# Fitting a minibinder to an L7Ae-like protein

A surface that mixes hydrocarbon with charge makes two demands on a binder. Its nonpolar side chains must be covered closely enough to exclude water, while the charged groups among them must keep their water or find a partner. The ribosomal protein L7Ae-like protein from Bacillales posed this problem, with leucines lying among lysines, arginine and glutamate on the helices of the binding site. All structures and effects described here came from computation, not from experiment.

Target sequence: MSYEKVKQAKHLSIGLKQTLKAIEQNLAQEIIIAKDADKRLTSKVIQFGAEKNLIVTYVDSMKQLGKASGIEVGAAAVAILKD

Starting minibinder, 86 residues: EAFLDDPAFVRRNRDRILALGKAAYAERFGRVSEDDVTDESVDLEAGIIFAEARVRSRGKRYQATAEFVREGDTLVLLHVFAVRLN

The predicted pose of the binder on its target:
């Protein structure tokens, strides 16, 4: 379900740094977080997203999240952007 | 606890952070010549330190990233990876 949402999203920010920037700039509507990423990284994204009252969705694999996003490496987080 | 959006720490420690990132990259992907590393940067976002560079290896180019958190005066490496550019 959540991997398909990522595959079908029109606009993504892919990766931890780009997701955090999208949150800061109020461009994100939803954050997808991989549960197998380092907890110290994911907790910071969750905290930052919660401050902005964003939808936060979890998936189980960085590898699958990266693949769904169209990149060759794993992704700890992606942001689905507002239209 | 240090909540740790301190850009001055990053500025004071830029060379140290880049050196640690290079060491982490080399441990995972093998050593590269200094001439094959360009466009180094260090950024701080939401308490996470991003050390980045472009790396040339065997005719291919990569964007390499090392991700750290700060614990006091200690830098803790949490992830190192590279994305192929060409």
């Amino acid at each position: 379900m959540s991997y398909e949402k990522v595959k079908q999203a029109k606009h993504l920010s892919i990766g931890l740094k780009q997701t955090l920037k999208a949150i800061e700039q109020n461009l994100a509507q939803e954050i997808i977080i991989a549960k197998d990423a380092d907890k110290r990284l994911t907790s910071k994204v969750i905290q930052f997203g919660a401050e902005k009252n964003l939808i936060v969705t979890y998936v189980d694999s960085m590898k699958q999240l990266g693949k769904a996003s169209g990149i060759e490496v794993g992704a700890a987080a992606v942001a689905i952007l507002k239209d | 606890e240090a909540f740790l959006d301190d850009p001055a720490f990053v500025r004071r420690n830029r060379d140290r952070i880049l050196a640690l990132g290079k060491a982490a990259y080399a441990e995972r992907f093998g050593r590269v010549s200094e001439d094959d590393v360009t466009d180094e940067s260090v950024d701080l976002e939401a308490g996470i330190i991003f050390a980045e560079a472009r790396v040339r290896s065997r005719g291919k180019r990569y964007q390499a990233t090392a991700e750290f958190v700060r614990e006091g005066d200690t830098l803790v490496l949490l992830h190192v990876f590279a994305v192929r550019l060409n």

The binder met the target with a face of four strands. Its Ala46, Ile48, Phe50 and Leu78 lay against a patch that included target Leu16, Leu20, Leu41 and Phe48. Binder Asp43 and Glu52 formed salt bridges with target Lys17, and binder Glu71 formed one with target Arg40. Each candidate was made from the best design so far, called the current lead, and compared with it.

## 1. Candidate L78M

Taken on its own, L78M appeared to disfavor binding in the model. Binder Leu78, on the fourth strand, had rested against target Asp38, Arg40 and Leu41. Methionine is similarly nonpolar but longer and more flexible, and its extra reach may have been hard to accommodate. No reliable pose emerged to test that idea, and the starting design remained the current lead.

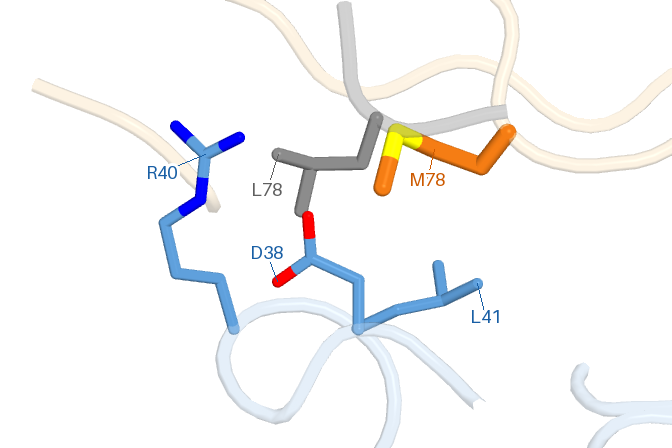
L78M beside target Asp38, Arg40 and Leu41, with the old side chain in gray, the new one in orange and target residues in blue. Throughout, dashed lines are the polar contacts of just the one model drawn; the text goes by what most predictions agree on, which may be fewer bonds.

## 2. Candidate F50H

The F50H variant was predicted to bind more weakly than the current lead. On the binder's second strand, Phe50 had covered target Leu16 and Lys17. Histidine keeps a flat ring but is smaller and carries polar nitrogens, which are costly to bury against hydrocarbon. That explanation was only an inference, since the variant could not be placed with confidence. Phe50 stayed.

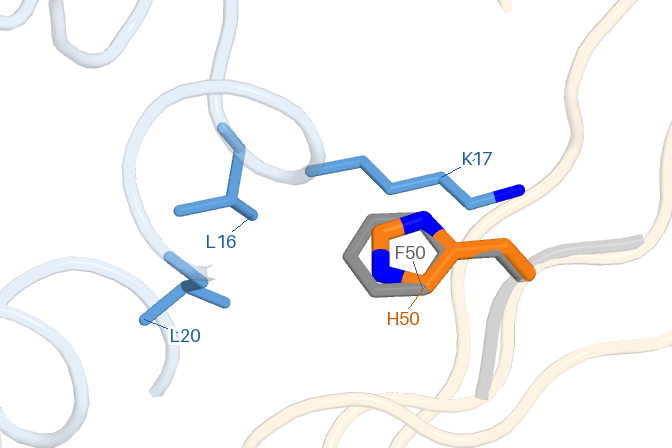
F50H, with the variant laid onto the earlier design's pose, near target Leu16, Lys17 and Leu20.

## 3. Candidate A46Q

A46Q probably impaired binding, according to the prediction. Binder Ala46, on the first strand, had pointed its methyl group at target Leu20 and Phe48. Neither of those side chains can satisfy the hydrogen bonding needs of an amide, so the long, polar glutamine was plausibly a poor match. Its contacts remained uncertain for lack of a dependable pose, and the edit was dropped.

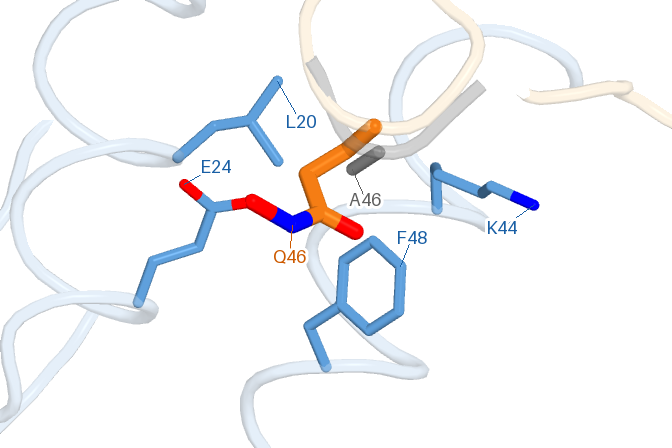
A46Q among target Leu20, Glu24, Lys44 and Phe48.

## 4. Candidate A46V

Given A46V, the variant was expected to surpass the current lead in binding the target. Binder Val46 touched the same target residues as alanine had, Leu20 and Phe48. Its additional methyl groups presumably filled the space more completely, and its branched shape suits a strand. Read alongside the glutamine result, this suggested room for modest growth, provided the added atoms were nonpolar. The variant became the current lead.

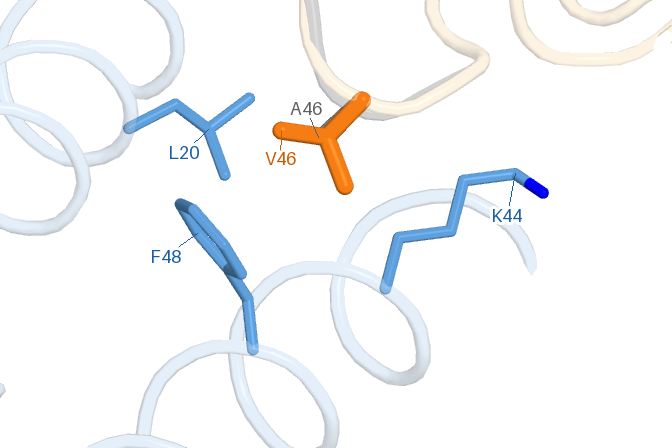
A46V beside target Leu20, Lys44 and Phe48.

## 5. Candidate E52D

Within the binder, E52D decreased the computed affinity for the target. Position 52, on the second strand, kept its salt bridge to target Lys17 despite losing a methylene group. Elsewhere, binder Glu67 gained contact with target Leu16, while binder Val83 lost contact with target Val73. The shorter acid may have required a less favorable fit, although the contacts gave no clear cause. Glu52 was retained.

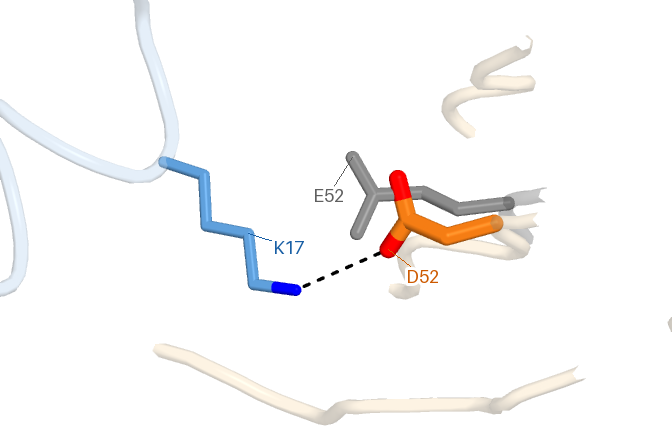
E52D next to target Lys17.

## 6. Candidate E52N/H79N

In predicted binding, the E52N/H79N variant underperformed the current lead by a wide margin. Binder Glu52 had paired with target Lys17, whereas binder His79, on the fourth strand, had only grazed target Leu41 and Met62. Asparagine removed the charge from one position and the ring from the other. Loss of the ion pair was a plausible cause, but the edits came together and yielded no trustworthy pose, so their effects could not be separated. Neither was kept.

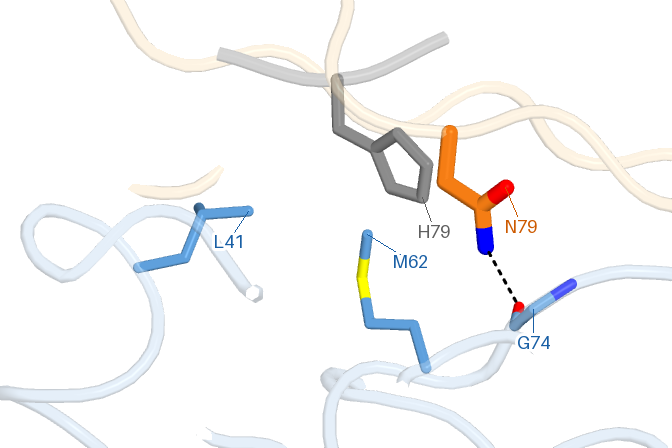
The H79N edit near target Leu41, Met62 and Gly74.

## 7. Candidate F50Y

By itself, F50Y appeared to disfavor binding strongly in the calculation. In the current lead, binder Phe50 lay against target Leu16, Lys17 and Leu20. Tyrosine adds only a hydroxyl, yet that group needs both space and a hydrogen bond partner. The complex could not be modelled convincingly, but together with the histidine result, the outcome suggested that this spot tolerated polar rings poorly. The edit was discarded.

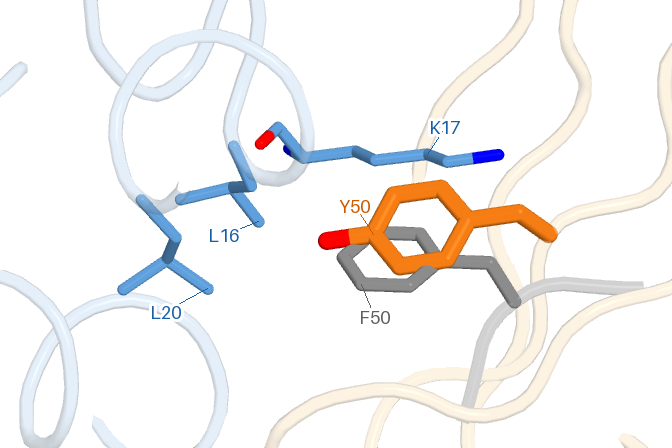
F50Y beside target Leu16, Lys17 and Leu20.

## 8. Candidate V83A

The V83A variant was expected to show binding on par with the current lead. Binder Val83, on the fourth strand, had touched Val73 in a target loop, and the smaller alanine still did so. The methyl groups that were removed evidently contributed little here. With no clear gain, the current lead kept its valine.

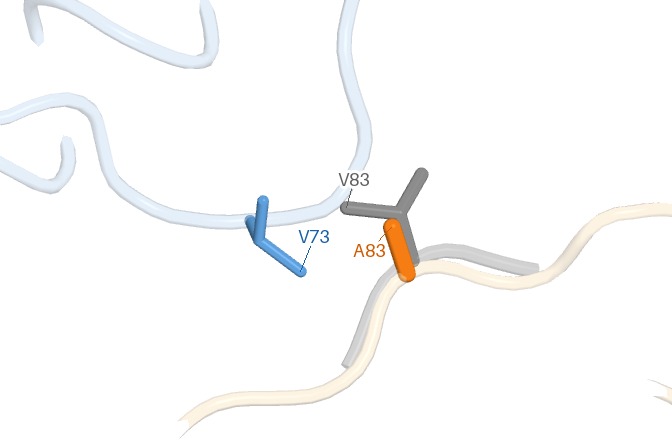
V83A next to target Val73.

## 9. Candidate E45F

E45F probably improved binding, as modelled. Binder Glu45, on the first strand, had lain against target Leu20 and Lys21 with its negative charge close to that of target Glu24. Phenylalanine contacted all of these residues, although binder Phe50 lost its contact with target Leu20.

The edit likely helped both by removing a repulsion and by laying a broad nonpolar face over the helix. Lysine and glutamate have hydrocarbon stems, so a ring can rest on them while their charged tips stay in water. This variant became the current lead.

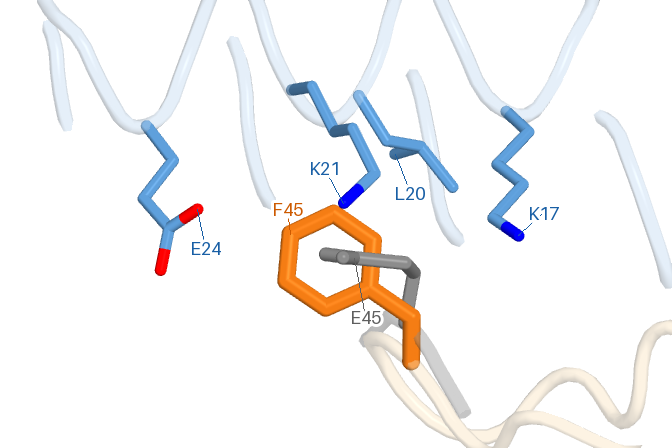
E45F among target Lys17, Leu20, Lys21 and Glu24.

## 10. Candidate V69L/L78A

With V69L/L78A, the variant was expected to far surpass the current lead in binding. Binder Val69, on the third strand, had scarcely reached target Arg40, Leu41 and Lys44, whereas leucine settled against them. On the neighboring strand, binder Ala78 kept the contacts with target Asp38 and Leu41 but gave up the one with Arg40. Binder Phe3, in a loop, also came to rest on target Lys44, Gln47 and Phe48.

One side chain grew as the other shrank over the same patch, which may have let the surfaces seat more closely. That reading agreed with the poorer result for the long methionine at position 78, but neither edit was tested alone and neither could take the credit. Both passed into the new current lead.

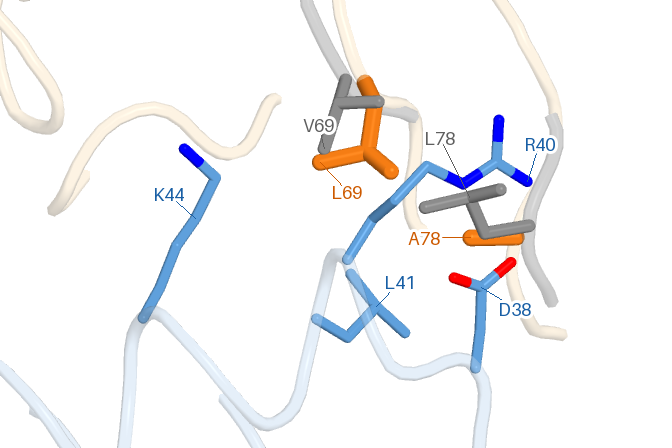
V69L/L78A beside target Asp38, Arg40, Leu41 and Lys44.

## 11. Candidate F81I

The F81I change lowered the binder's predicted affinity. Binder Phe81, on the fourth strand, had spanned target Ile14, Gly15, Ile71, Val73 and Ala75. Isoleucine no longer reached Ile14 or Gly15, suggesting that the breadth of the ring mattered as well as its nonpolar character.

Contacts also shifted elsewhere. Binder Leu69, Ala78 and Arg84 lost packing against target Lys44, Asp38 and Glu72, respectively. Gains by binder Arg28 and Glu52, and a hydrogen bond from binder Tyr62 to target Glu72, apparently did not compensate. Phe81 stayed.

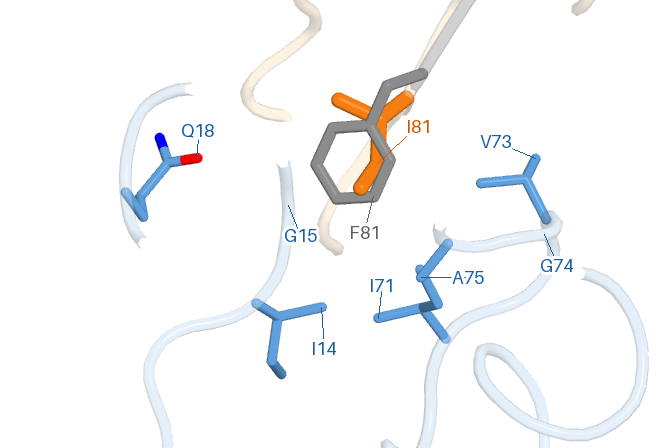
F81I among target Ile14, Gly15, Gln18, Ile71, Val73, Gly74 and Ala75.

## 12. Candidate F50L/R84A

The F50L/R84A variant was computed to bind far less well than the current lead. Binder Phe50 had covered target Leu16 and Lys17, while binder Arg84, on the fourth strand, had both leaned on target Glu72 and formed a salt bridge with it. Leucine lacks the flat ring, and alanine has neither the reach nor the charge of arginine. No credible pose was found, and either edit or both could have been responsible. The pair was set aside.

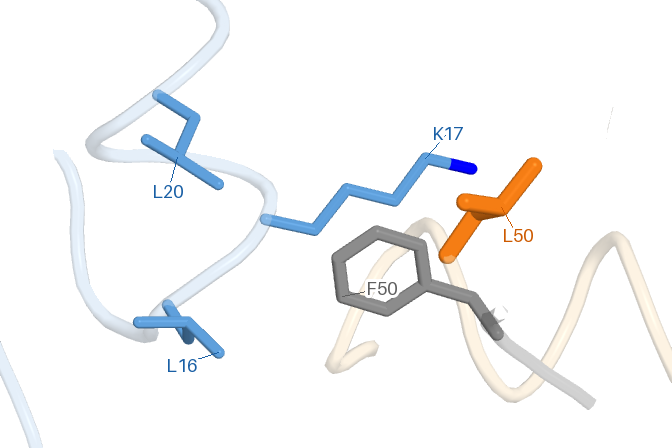
The F50L edit, with the variant laid onto the earlier design's pose, near target Leu16, Lys17 and Leu20.

## 13. Candidate Y62H

Considered alone, Y62H appeared to work against binding in the model. Binder Tyr62, on the third strand, had only brushed target Glu72, and histidine made no consistent contact with the target. Binder Glu52 gained packing on target Lys17, while binder Arg84 lost packing on target Glu72. Tyrosine may have helped organize this edge of the interface, though such light contact did not fully explain the result. The current lead was unchanged.

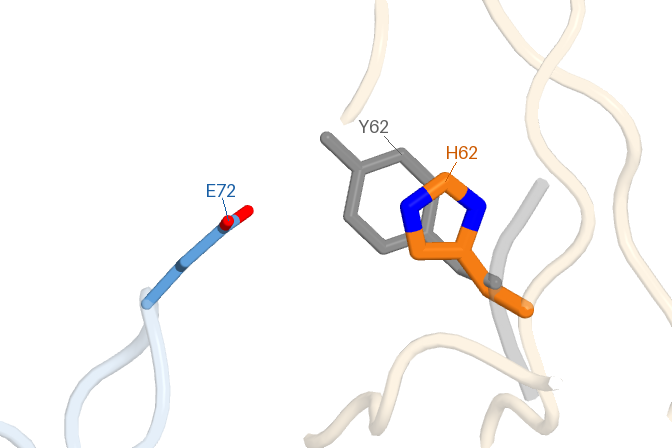
Y62H near target Glu72.

## 14. Candidate E67D

The E67D variant was predicted to bind about as well as the current lead. On the binder's third strand, Glu67 had touched target Leu16, and the shorter aspartate touched target Leu41 instead. Binder Ile48 lost contact with target Leu16, while binder Glu52 gained packing on target Lys17. These exchanges seemed to balance, and the edit was not adopted.

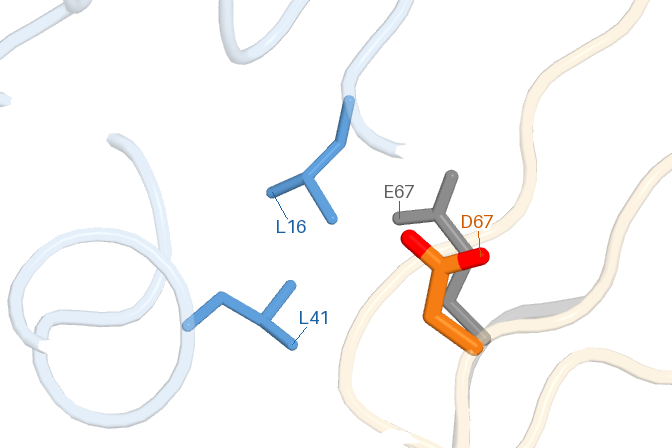
E67D beside target Leu16 and Leu41.

## 15. Candidate F50G

F50G probably impaired binding severely, by the model's estimate. Glycine removed the whole binder side chain that had covered target Leu16 and Lys17, and it also tends to destabilize strands. The variant had no well-defined pose, so a gap at the interface could not be distinguished from a loosened sheet. The result added to the case for a large nonpolar ring here, and Phe50 was kept.

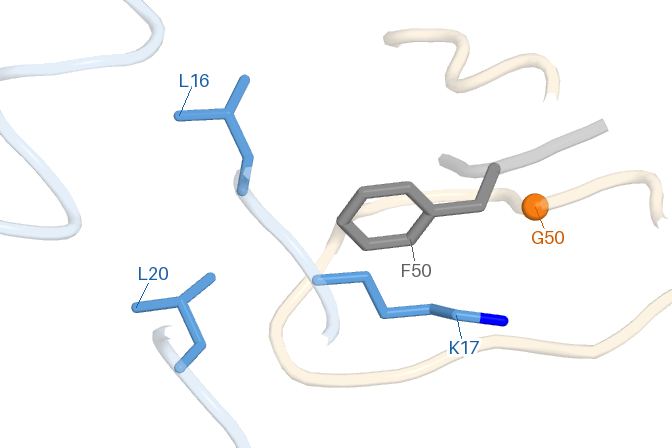
F50G near target Leu16, Lys17 and Leu20.

## 16. Candidate D43E

Given D43E, the variant was expected to roughly equal the current lead in binding. Binder Asp43, on the first strand, had both packed and paired with target Lys17. The longer glutamate gave up the packing but formed salt bridges with target Lys17 and Lys21. Binder Phe50 and Glu52 gained packing on target Leu20 and Lys17, respectively, while binder Arg84 lost it on target Glu72. An added ion pair often yields little when water already stabilizes both charges, which may explain the even result. Asp43 remained.

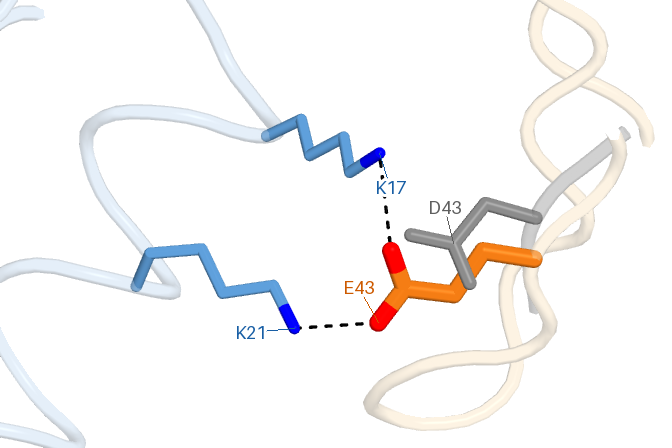
D43E beside target Lys17 and Lys21.

## 17. Candidate F3M

Within the binder, F3M did not appreciably alter the computed affinity. The binder's loop residue Phe3 had rested on target Lys44, Gln47 and Phe48, whereas methionine held no lasting contact. Those interactions therefore seemed dispensable, perhaps because holding a loop in place costs about as much as the packing returns. The edit was not carried forward.

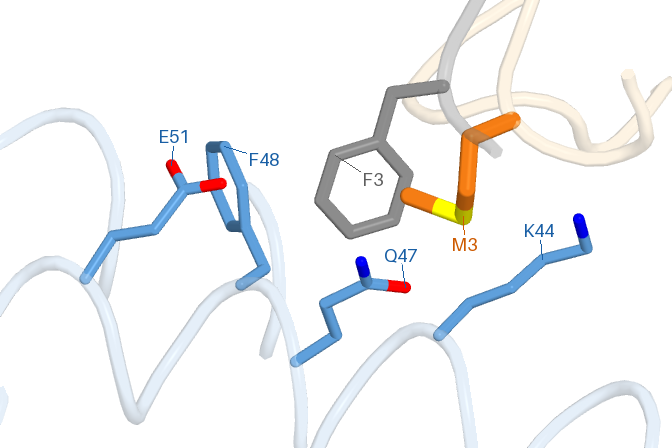
F3M near target Lys44, Gln47, Phe48 and Glu51.

## The resulting design

The best design overall was candidate 10, which carried E45F/A46V/V69L/L78A. It was predicted to bind far better than the starting design, and its interface was modelled with confidence.

Final sequence: EAFLDDPAFVRRNRDRILALGKAAYAERFGRVSEDDVTDESVDLFVGIIFAEARVRSRGKRYQATAEFLREGDTLVLAHVFAVRLN

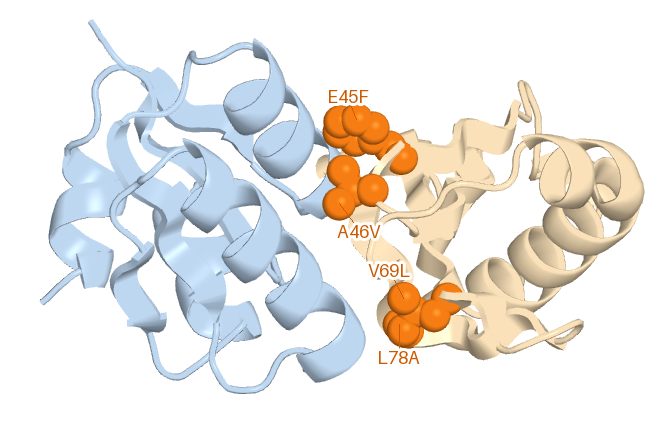
The whole final complex, with the target in pale blue, the binder in pale orange and the side chains that differ from the start as orange spheres.

## What this target wants from a binder

The predictions favored nonpolar side chains sized to each part of the site. Over target Leu20 and Phe48, they favored a compact valine at binder position 46 and phenylalanine at 45, in place of an acid near target Glu24. Around target Leu41, they favored binder Leu69 and Ala78 as a pair, alongside the unedited Ile48. Phenylalanine was preferred at binder position 50, over target Leu16 and Lys17, and at 81, where it stretched from target Ile14 to the loop around Val73.

The favored design also paired charges, setting binder Asp43 and Glu52 against target Lys17, binder Glu71 against target Arg40, and binder Arg84 against target Glu72. Glutamate was preferred to aspartate at binder position 52, whereas either acid served at 43 and 67. Binder positions 3 and 83 tolerated the substitutions tried.

The predictions argued against polar rings or glycine at binder position 50, glutamine at 46, methionine at 78, isoleucine at 81 and histidine at 62. Above all, they favored covering the target's hydrocarbon closely while keeping polar groups and like charges out of the packed surface.